Q: The two sequences first, then the site. The target is a DUF371 domain-containing protein from Halopiger, possibly just one domain of it, and the binder is an 87-residue miniprotein.

Target: MEEIIHARGHENVSAEHASTFEVTTDDYLTPAGDCILAIEADRAPADFDPDFIAACQDREATITFEIEADGHRDSVVGRGDPDLEFTNERSAVGRTSEYVDDRTIMNGAAFAAEGFDRELVEALADGAEATVTITVE

Starting binder: NLKKRLFKPPRTHDELVRFAVRQFGMKEEIARELVARYGDIIIERMYLFFVKNEISADQMLSDIEDALPTQYSGFVNDLGDFVLALQ

Backbone model:
């Protein structure tokens, strides 16, 4: 099962945050936003299909976050959790810890913003259009 | 929980800046911007959770998230991890 988000990079994308990564519907980004990979997302967790959400609400679920921009692609694997909410209307957050809030789409992620391929991050920092694919198994 | 009871939350803007920098590795300039604009509500919500036990950890984090622009999500995210580690 999968969900697709269309978004874009921004000149202030740094992807330096050690514990989280994020995609947001916001239309701006400052240097403070070091977990944010892409902005102007056309969808948020609250827009996801109920069956996809239910599949993610399982501690045994494997969730993969993939992002592609300008021919560069990378992905990170994390887990589902019964406490995932998918109710936030602004941001999707992946995290390496076990914490959960209404923005969280996976926890236990293998890496966070700082772990994404630097050529991909450079494409995002050039403002490239981005496609996010979130898969649950 | 003993770790929660021993933690003394920041009570001033200067203390909150030092907490964000030392505990979360936030760049000092960014921490000062965050605290100058939102420090009062962060301090208050942390006080209600850590000292007064009047709100839950989830309520503290939700209140702070709602008050902060998305660009400061790293702070909210790190605070969530910090609180989890105390429990």
């Amino acid at each position: 099962m999968e969900e697709i988000i269309h978004a874009r990079g921004h000149e202030n994308v740094s992807a330096e945050h050690a514990s989280t990564f994020e995609v947001t519907t916001d239309d701006y980004l400052t240097p403070a936003g070091d977990c944010i990979l892409a902005i102007e997302a056309d969808r948020a967790p609250a827009d996801f299909d109920p069956d996809f959400i239910a599949a993610c609400q399982d501690r045994e679920a494997t969730i993969t976050f993939e992002i592609e921009a300008d021919g560069h692609r990378d992905s990170v694997v994390g887990r589902g959790d019964p406490d995932l909410e998918f109710t936030n209307e602004r941001s999707a957050v992946g995290r390496t810890s076990e914490y959960v809030d209404d923005r969280t789409i996976m926890n236990g992620a293998a890496f966070a913003a700082e772990g994404f391929d630097r050529e991909l991050v450079e494409a995002l920092a050039d403002g490239a259009e981005a496609t996010v694919t979130i898969t649950v198994e | 929980n003993l770790k929660k009871r021993l933690f003394k939350p920041p009570r001033t803007h200067d203390e909150l800046v030092r907490f964000a920098v030392r505990q979360f590795g936030m760049k000092e300039e960014i921490a000062r911007e965050l605290v100058a604009r939102y420090g009062d509500i962060i301090i208050e919500r942390m006080y209600l959770f850590f000292v007064k036990n009047e709100i839950s950890a989830d309520q503290m984090l939700s209140d702070i998230e709602d008050a902060l622009p998305t660009q400061y999500s790293g702070f909210v995210n790190d605070l969530g991890d910090f609180v989890l580690a105390l429990q």

Where do they meet, and how is that known?

A: Nothing here is measured in a lab: the structures, and the verdict on every change, come from a structure prediction model's own judgement of the interface. In the modelled complex, the binder's helix 5 and the loop before it do most of the work. On that helix, Ser73 and Asn77 hydrogen-bond to the target's strand residues, Asp78 bonds to the target's His17 and Ser19, Asp81 forms a salt bridge with the target's Arg95, and Leu84 rests on the target's Tyr99. In the loop, Thr70 bonds to the target's Asp26 and Gln71 to the target's Thr30. Helices 3 and 4 add Ile30 against the target's Ala32 and Glu65 paired with the target's Arg103. The target's surface here mixes acids, arginines and a few small or aromatic residues.

Q: Start with a group of four: threonine in place of Ile30, aspartate in place of Glu65, glutamine in place of Val76 and glutamine in place of Leu84. Does it bring about stronger binding than the parent's?

A: No; predicted binding is about the same, so the parent stays. Thr30 still touches the target's Ala32. Asp65 gives up the salt bridge with the target's Arg103 for one with the target's Arg90, while Gln84 keeps its contact with the target's Tyr99 and bonds to that residue's backbone. Residue 76 sits at the edge either way. The swaps may simply balance out, though a group result can't show what each one does.

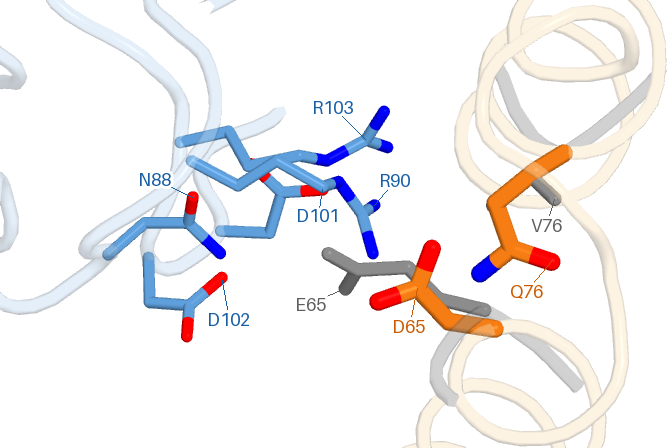
Aspartate in place of Glu65 and glutamine in place of Val76, with old side chains gray, new ones orange and the target's Asn88, Arg90, Asp101, Asp102 and Arg103 in blue. In every panel, a dashed line is a polar contact in that particular model; the discussion ignores those that don't recur across predictions.

Q: I'm curious about another four: leucine in place of Asp58, tyrosine in place of Gly74, serine in place of Asp78 and lysine in place of Asp81. Is the target bound more firmly than by the parent?

A: No, far less firmly, by prediction, and the parent stays. The binder lands in a different pose, and none of the four new residues keeps a steady contact with the target. The parent's Asp78 bonds to the target's His17 and Ser19, and its Asp81 pairs with the target's Arg95. Lysine reverses the charge facing that arginine, which probably hurts, but the four changes can't be separated.

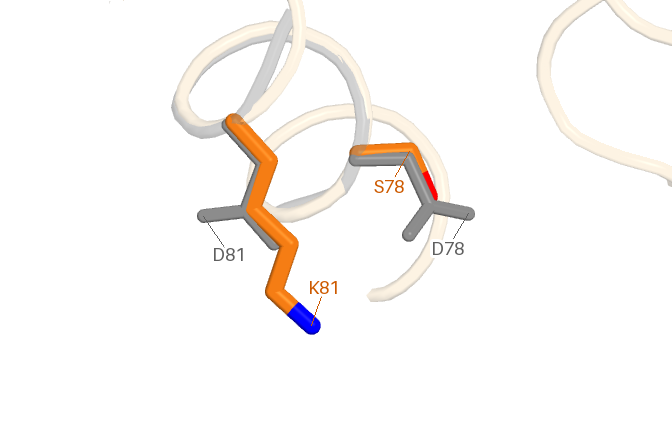
Lysine in place of Asp81 and serine in place of Asp78, with the old binder laid onto the new pose and no target residue close enough to draw.

Q: Now a single change in the loop before helix 5: lysine in place of Gln71. Is that something I'd regret ordering, binding-wise?

A: Probably; predicted binding gets far worse, and the parent keeps its glutamine. Gln71 hydrogen-bonds to the target's Thr30, touches Thr30 and Ala32, and shares a backbone-to-backbone bond with the target's Gly33. Lysine keeps the touching and the backbone bond but loses the bond to Thr30. It also brings a positive charge that finds no acidic partner, a likely cost.

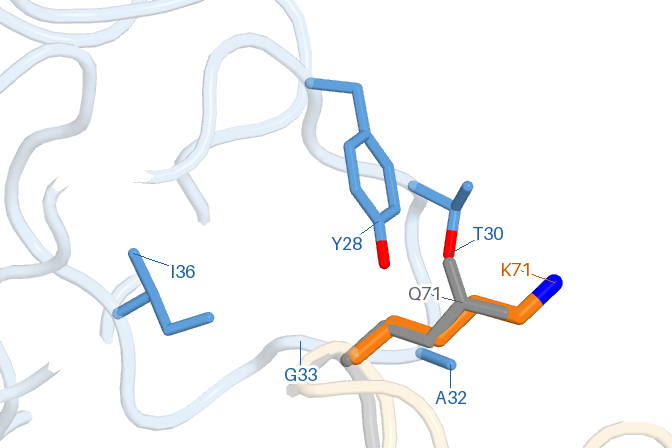
Lysine in place of Gln71, with the target's Tyr28, Thr30, Ala32, Gly33 and Ile36 drawn.

Q: One residue earlier, take leucine in place of Thr70. Would that design outcompete the parent for the target?

A: No, plausibly it would lose; the model ranks it worse, and Thr70 stays. The threonine hydrogen-bonds to the target's Asp26. Leucine lies against the target's Thr24, Asp26 and Arg90 but can't form that bond. More touching doesn't help here, perhaps because a greasy side chain is a poor match for two charged neighbors.

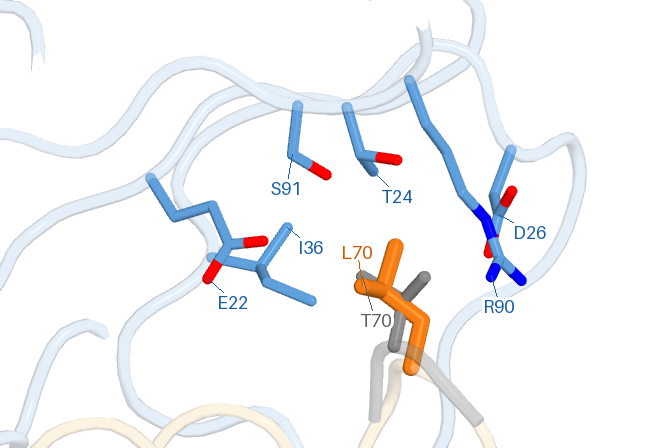
Leucine in place of Thr70, with the target's Glu22, Thr24, Asp26, Ile36, Arg90 and Ser91 drawn.

Q: So if I introduce glycine in place of Asp58, on helix 4, does binding go down?

A: Yes, it is predicted to drop, and the parent is unchanged. Asp58 only grazes the target's Tyr99, and glycine loses even that. So slight a contact hardly explains the result. Glycine is flexible and tends to loosen helices, so the harm may lie in the binder's own shape.

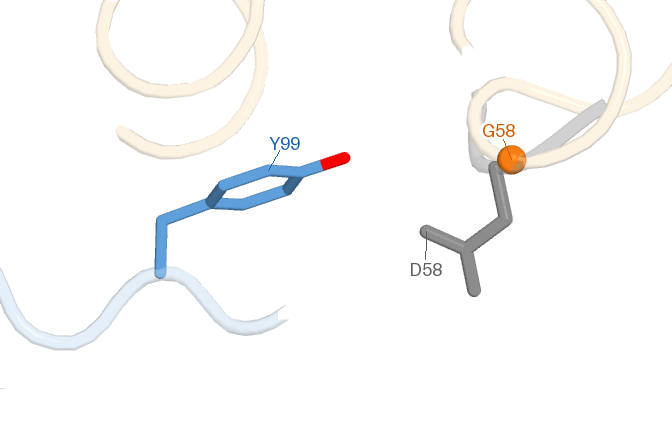
Glycine in place of Asp58, with the target's Tyr99 drawn.

Q: What about phenylalanine in place of Gly80, on helix 5? Does it bring about stronger binding than the parent's?

A: No, predicted binding weakens, and Gly80 stays. The glycine lies close to the target's Tyr99 with almost no contact. Phenylalanine packs against both Tyr99 and the target's Asp101, so the contacts alone would suggest a gain. Perhaps the large ring crowds a place that suits a residue with no side chain.

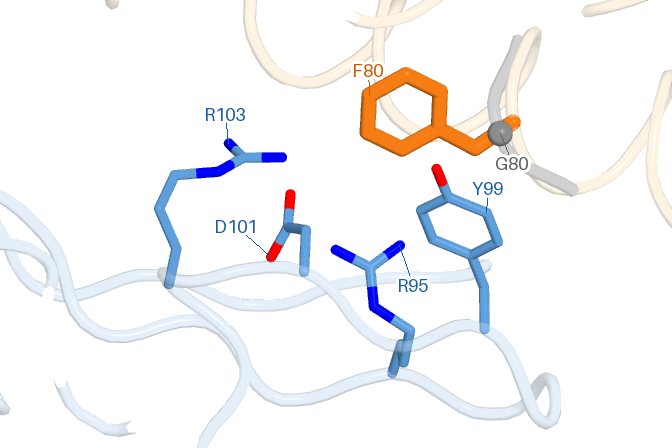
Phenylalanine in place of Gly80, with the target's Arg95, Tyr99, Asp101 and Arg103 drawn.

Q: I'd also like your view on tyrosine in place of Asn77, in the middle of helix 5. Does it leave the target bound more firmly than the parent does?

A: No, far less firmly in the model, so the asparagine stays. Asn77 hydrogen-bonds to the target's Thr20 and Arg103. Tyrosine keeps the bond to Arg103, gains one to the target's Glu22 and touches five target residues. Yet the bond to Thr20 goes, and so do two from neighboring positions: Ser73 with Glu22, and Asp81's salt bridge with the target's Arg95. The likely problem is size, with the bulky ring disturbing a well-fitted row of polar contacts.

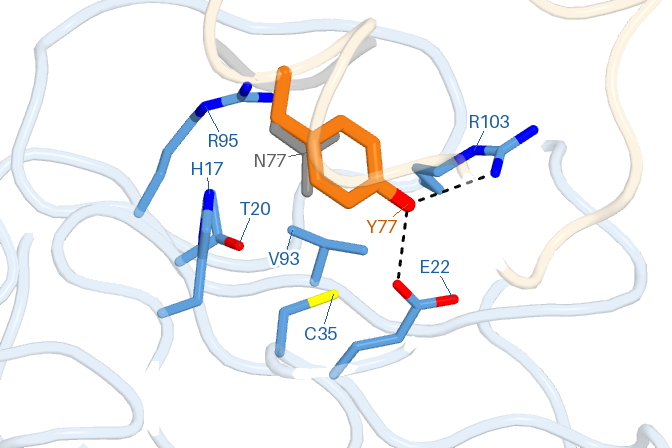
Tyrosine in place of Asn77, with the target's His17, Thr20, Glu22, Cys35, Val93, Arg95 and Arg103 drawn.

Q: Back in the loop, is arginine in place of Gln71 something I'd regret ordering, binding-wise?

A: Probably; predicted binding gets far worse, and the parent keeps Gln71. Arginine swaps the bond to the target's Thr30 for one to the target's Tyr28, while the packing and the backbone bond to Gly33 remain. As with lysine, the new positive charge gains no acidic partner, which may be why a replacement bond doesn't rescue it.

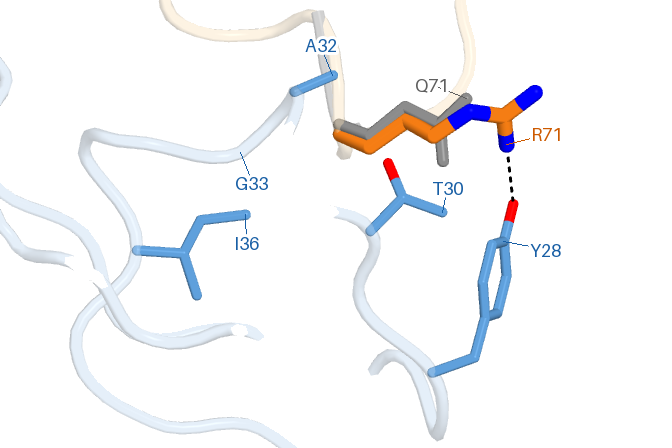
Arginine in place of Gln71, with the target's Tyr28, Thr30, Ala32, Gly33 and Ile36 drawn.

Q: Aspartate in place of Tyr47 sits on helix 3, away from the target. Would that design outcompete the parent?

A: Yes, plausibly it would; it is predicted to be better, so Asp47 is carried forward and this design becomes the parent. Neither residue has a steady contact with the target, so the contacts don't explain the gain.

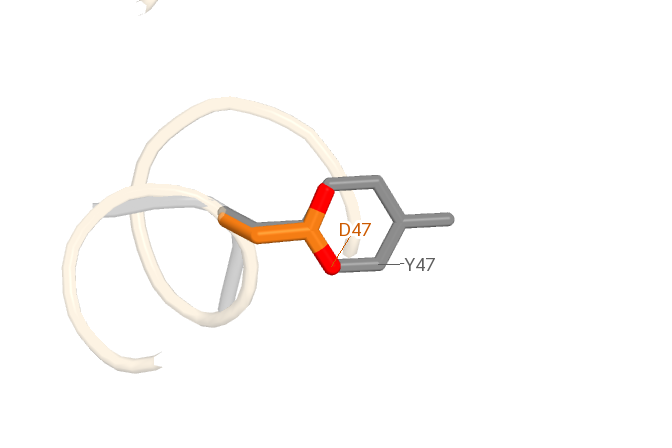
Aspartate in place of Tyr47, with no target residue close enough to draw.

Q: On that new parent, if I introduce threonine in place of Asp81, does binding go down?

A: Yes, it is predicted to drop sharply, and Asp81 stays. The aspartate has a salt bridge with the target's Arg95 and a hydrogen bond to the target's Ser97. Threonine keeps the bond to Ser97 and touches that residue, but it has no charge to offer the arginine. Losing that pairing is the likely cost.

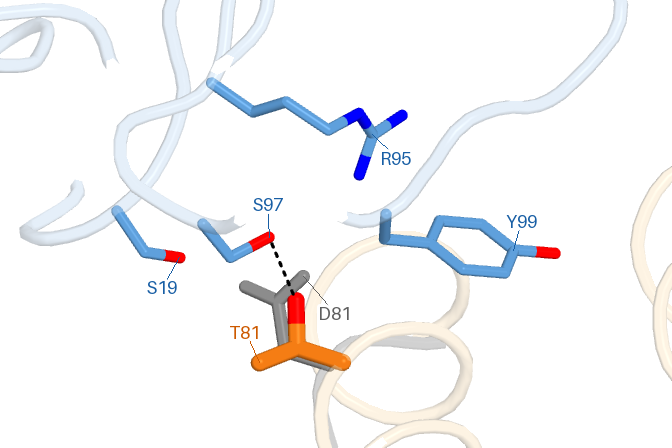
Threonine in place of Asp81, with the target's Ser19, Arg95, Ser97 and Tyr99 drawn.

Q: At the start of helix 5, does serine in place of Gly74 bring about stronger binding than the parent's?

A: Yes, stronger binding is predicted, and Ser74 joins Asp47 in the new parent. Gly74 only brushes the target's His17 and Cys35. Serine rests on His17 and hydrogen-bonds to the target's Asp34. A small polar side chain probably suits this spot because it can reach the acid without needing much room.

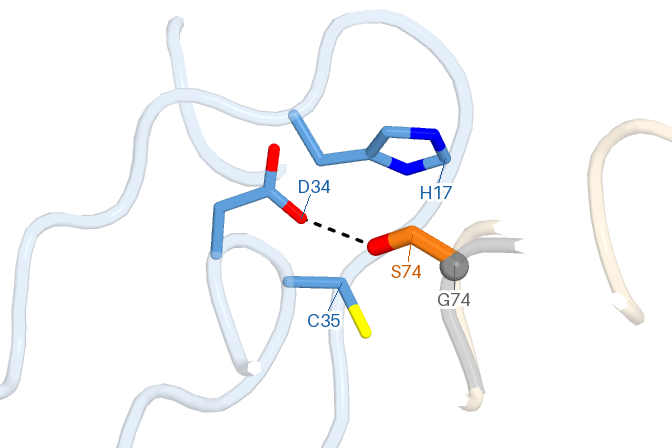
Serine in place of Gly74, with the target's His17, Asp34 and Cys35 drawn.

Q: Next comes a group: serine in place of Asn1, arginine in place of Gln23, glutamine in place of Glu65 and phenylalanine in place of Leu84. Is the target bound more firmly than by the parent?

A: Yes, more firmly, by prediction, and all four are carried into the new parent. Residues 1 and 23 have no steady contact with the target before or after. Glu65 has a salt bridge with the target's Arg103 but sits near two acids, Asp101 and Asp102; uncharged Gln65 bonds to both Asp102 and Arg103. Phe84 still packs on the target's Glu98 and Tyr99, now with an aromatic ring. Asn77 also gains a bond from its backbone to the target's Arg95. Easing the clash of like charges at 65 may help, but the credit belongs to the group.

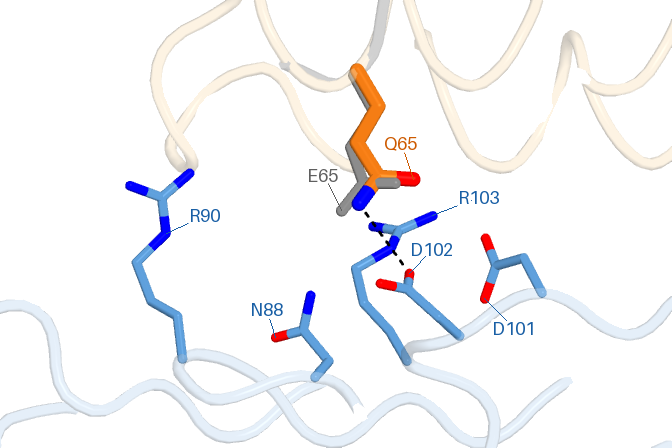
Glutamine in place of Glu65, with the target's Asn88, Arg90, Asp101, Asp102 and Arg103 drawn.

Q: With that parent, is phenylalanine in place of Asp81 something I'd regret ordering, binding-wise?

A: Probably; predicted binding gets worse, and the aspartate stays. Phenylalanine touches the target's Ser97 but forms neither the bond to it nor the salt bridge with the target's Arg95. Asn77's backbone bond to Arg95 goes too. Again, the likely loss is a negative charge facing an arginine.

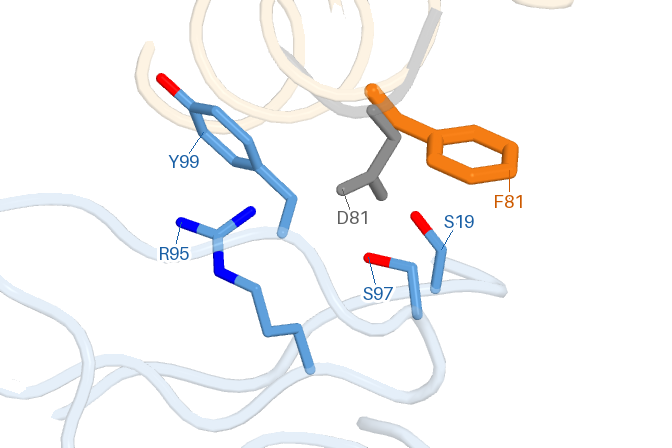
Phenylalanine in place of Asp81, with the target's Ser19, Arg95, Ser97 and Tyr99 drawn.

Q: Would a design with lysine in place of Ser73, the first residue of helix 5, outcompete the parent for the target?

A: No, plausibly it would lose, and by a wide margin in the model; Ser73 stays. The serine makes one hydrogen bond, to the target's Glu22. Lysine makes salt bridges with Glu22 and the target's Asp26, plus bonds to the target's Thr24 and Ser91. But it also sits near the target's Arg90, a like charge, and two bonds elsewhere disappear: Gln65 with Asp102, and Asn77's backbone with Arg95. The long, charged side chain may gain its own contacts at its neighbors' expense.

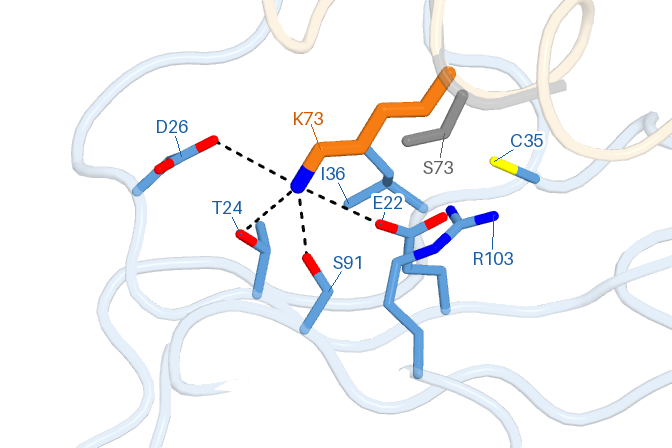
Lysine in place of Ser73, with the target's Glu22, Thr24, Asp26, Cys35, Ile36, Ser91 and Arg103 drawn.

Q: If I introduce threonine in place of Gln65, valine in place of Gln71, leucine in place of Ser74 and aspartate in place of Asn77, does binding go down?

A: Yes, it is predicted to drop far, and the parent is unchanged. The binder shifts on the target, Thr65 keeps only a marginal contact with Arg103, and the other three new residues have no steady contact at all. Valine and leucine can't replace polar side-chain bonds, a plausible part of the trouble, but the group doesn't reveal which change moves the binder.

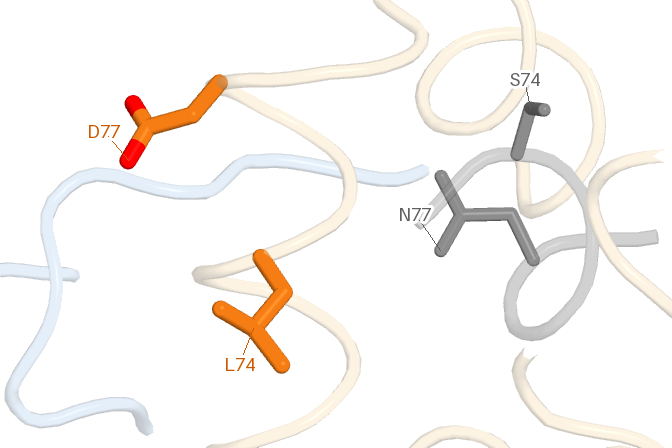
Aspartate in place of Asn77 and leucine in place of Ser74, with the old binder laid onto the new pose and no target residue close enough to draw.

Q: Does this group bring about stronger binding than the parent's: threonine in place of Glu33, isoleucine in place of Gln65, methionine in place of Val76 and threonine in place of Phe84?

A: No, predicted binding weakens, and none of the four is kept. Isoleucine can't make Gln65's bonds to the target's Asp102 and Arg103, and Thr84 is too small to keep Phe84's packing on Glu98 and Tyr99. Asn77's backbone bond to Arg95 is lost as well. Residues 33 and 76 have only marginal contacts to lose. The losses at 65 and 84 look like the likelier causes, but they aren't tested apart.

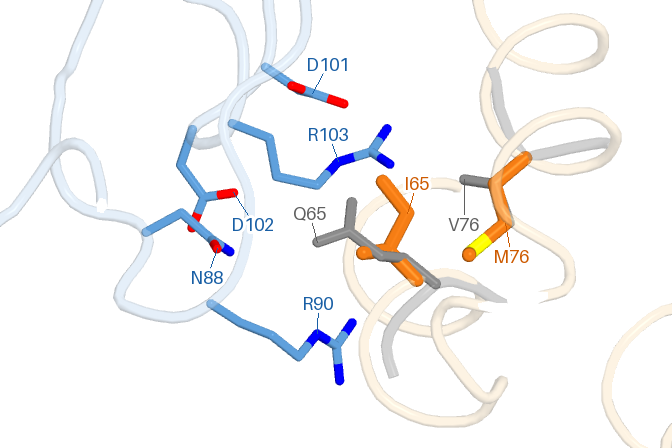
Isoleucine in place of Gln65 and methionine in place of Val76, with the target's Asn88, Arg90, Asp101, Asp102 and Arg103 drawn.

Q: What of methionine in place of Glu33 by itself, on helix 3? Does it leave the target bound more firmly than the parent does?

A: No, about as firmly, by prediction, so the parent keeps Glu33. The glutamate just grazes the target's Ala32, and methionine doesn't hold even that. With so little contact at stake, a flat result is unsurprising.

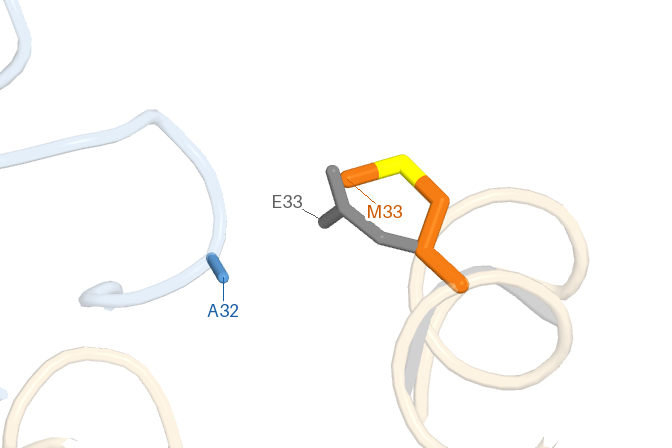
Methionine in place of Glu33, with the target's Ala32 drawn.

Q: Then leucine in place of Pro69, glutamine in place of Asp78, isoleucine in place of Gly80 and threonine in place of Asp81, all together. Would I regret ordering that, binding-wise?

A: Probably; predicted binding gets far worse, and the parent stays. Gln78 touches the target's His17 but loses the bonds to His17 and Ser19. Thr81 loses both the salt bridge with Arg95 and the bond to Ser97. Ile80 gains packing on Tyr99, and a few new contacts appear elsewhere, without making up the difference. Two lost acids are a reasonable suspect, and threonine at 81 also does badly alone on an earlier parent, but the shares can't be divided.

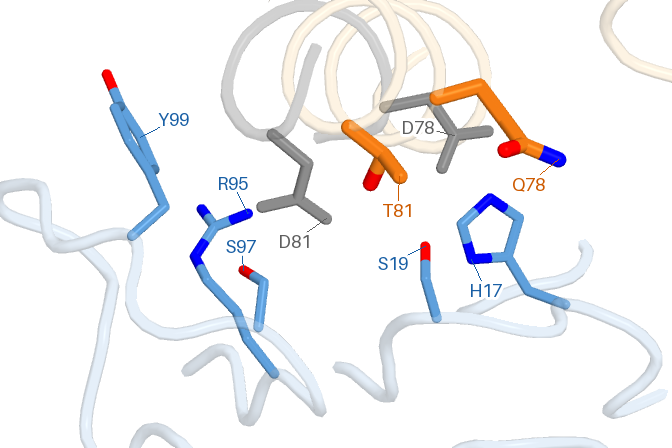
Glutamine in place of Asp78 and threonine in place of Asp81, with the target's His17, Ser19, Arg95, Ser97 and Tyr99 drawn.

Q: And glycine in place of Asp81? Would that design outcompete the parent for the target?

A: No, plausibly it would lose; it is predicted to be worse, and Asp81 stays. Glycine has no side chain to reach the target's Arg95 or Ser97, and only skims Tyr99. Asn77's backbone bond to Arg95 disappears too. The simplest reading is the lost charge pairing.

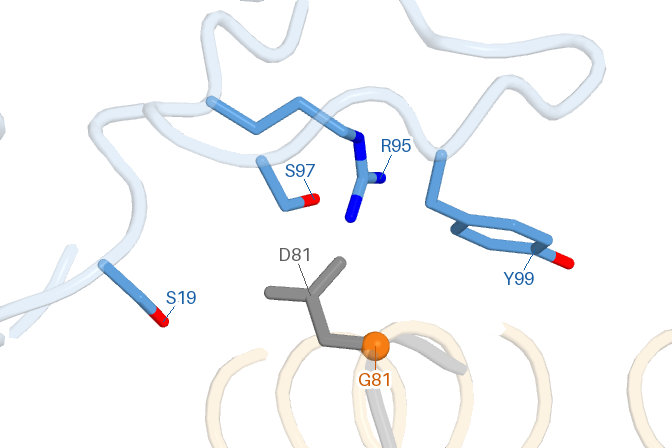
Glycine in place of Asp81, with the target's Ser19, Arg95, Ser97 and Tyr99 drawn.

Q: Which design is best overall, then?

A: The parent that stands at this point. It differs from the start by serine at 1, arginine at 23, aspartate at 47, glutamine at 65, serine at 74 and phenylalanine at 84. The model ranks it far better than the start and is confident of its interface, though whether it really binds is unknown.

Best design: SLKKRLFKPPRTHDELVRFAVRRFGMKEEIARELVARYGDIIIERMDLFFVKNEISADQMLSDIQDALPTQYSSFVNDLGDFVFALQ

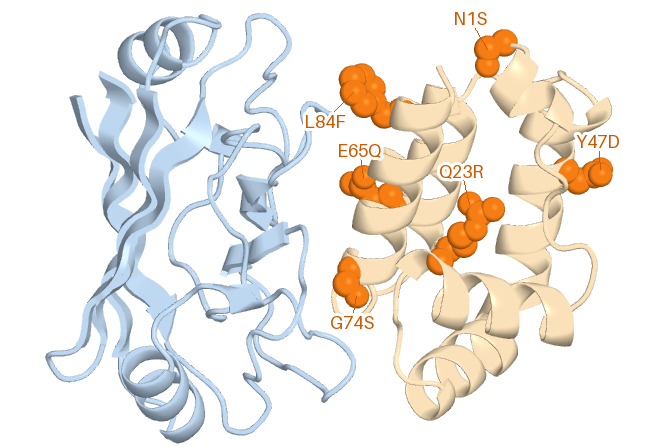
The whole final complex, target pale blue and binder pale orange, with the side chains that differ from the start as orange spheres.

Q: What does this target want from a binder?

A: The predictions favor a helix lined with short polar and acidic side chains, set against the target's strands. Position 81 is the clearest case: it wants an aspartate facing the target's Arg95, since threonine, phenylalanine and glycine each do worse alone. Position 77 favors asparagine over bulky tyrosine, and 73 favors small serine over lysine. Position 74 favors serine over glycine, with the target's Asp34 in reach. Asp78 makes good bonds to His17 and Ser19, but it is only ever changed in groups, so its own weight is unsettled.

In the loop, 70 favors threonine over leucine, and 71 favors glutamine over lysine or arginine. At the edge, glutamine at 65 and an aromatic ring at 84, against Tyr99, belong to a group that improves the prediction; neither is proven alone. Gly80 is better left without a large ring, and Asp58 is better not made glycine. Position 33 tolerates methionine, while the gain from aspartate at 47 has no explanation in the contacts.

What to avoid is bulk or a long positive side chain in the middle of this polar row, and any change that takes the negative charge from 81. Nor is a longer list of contacts a safe guide: tyrosine at 77 and lysine at 73 both add contacts of their own, yet are predicted to bind far worse, as bonds at neighboring positions are lost.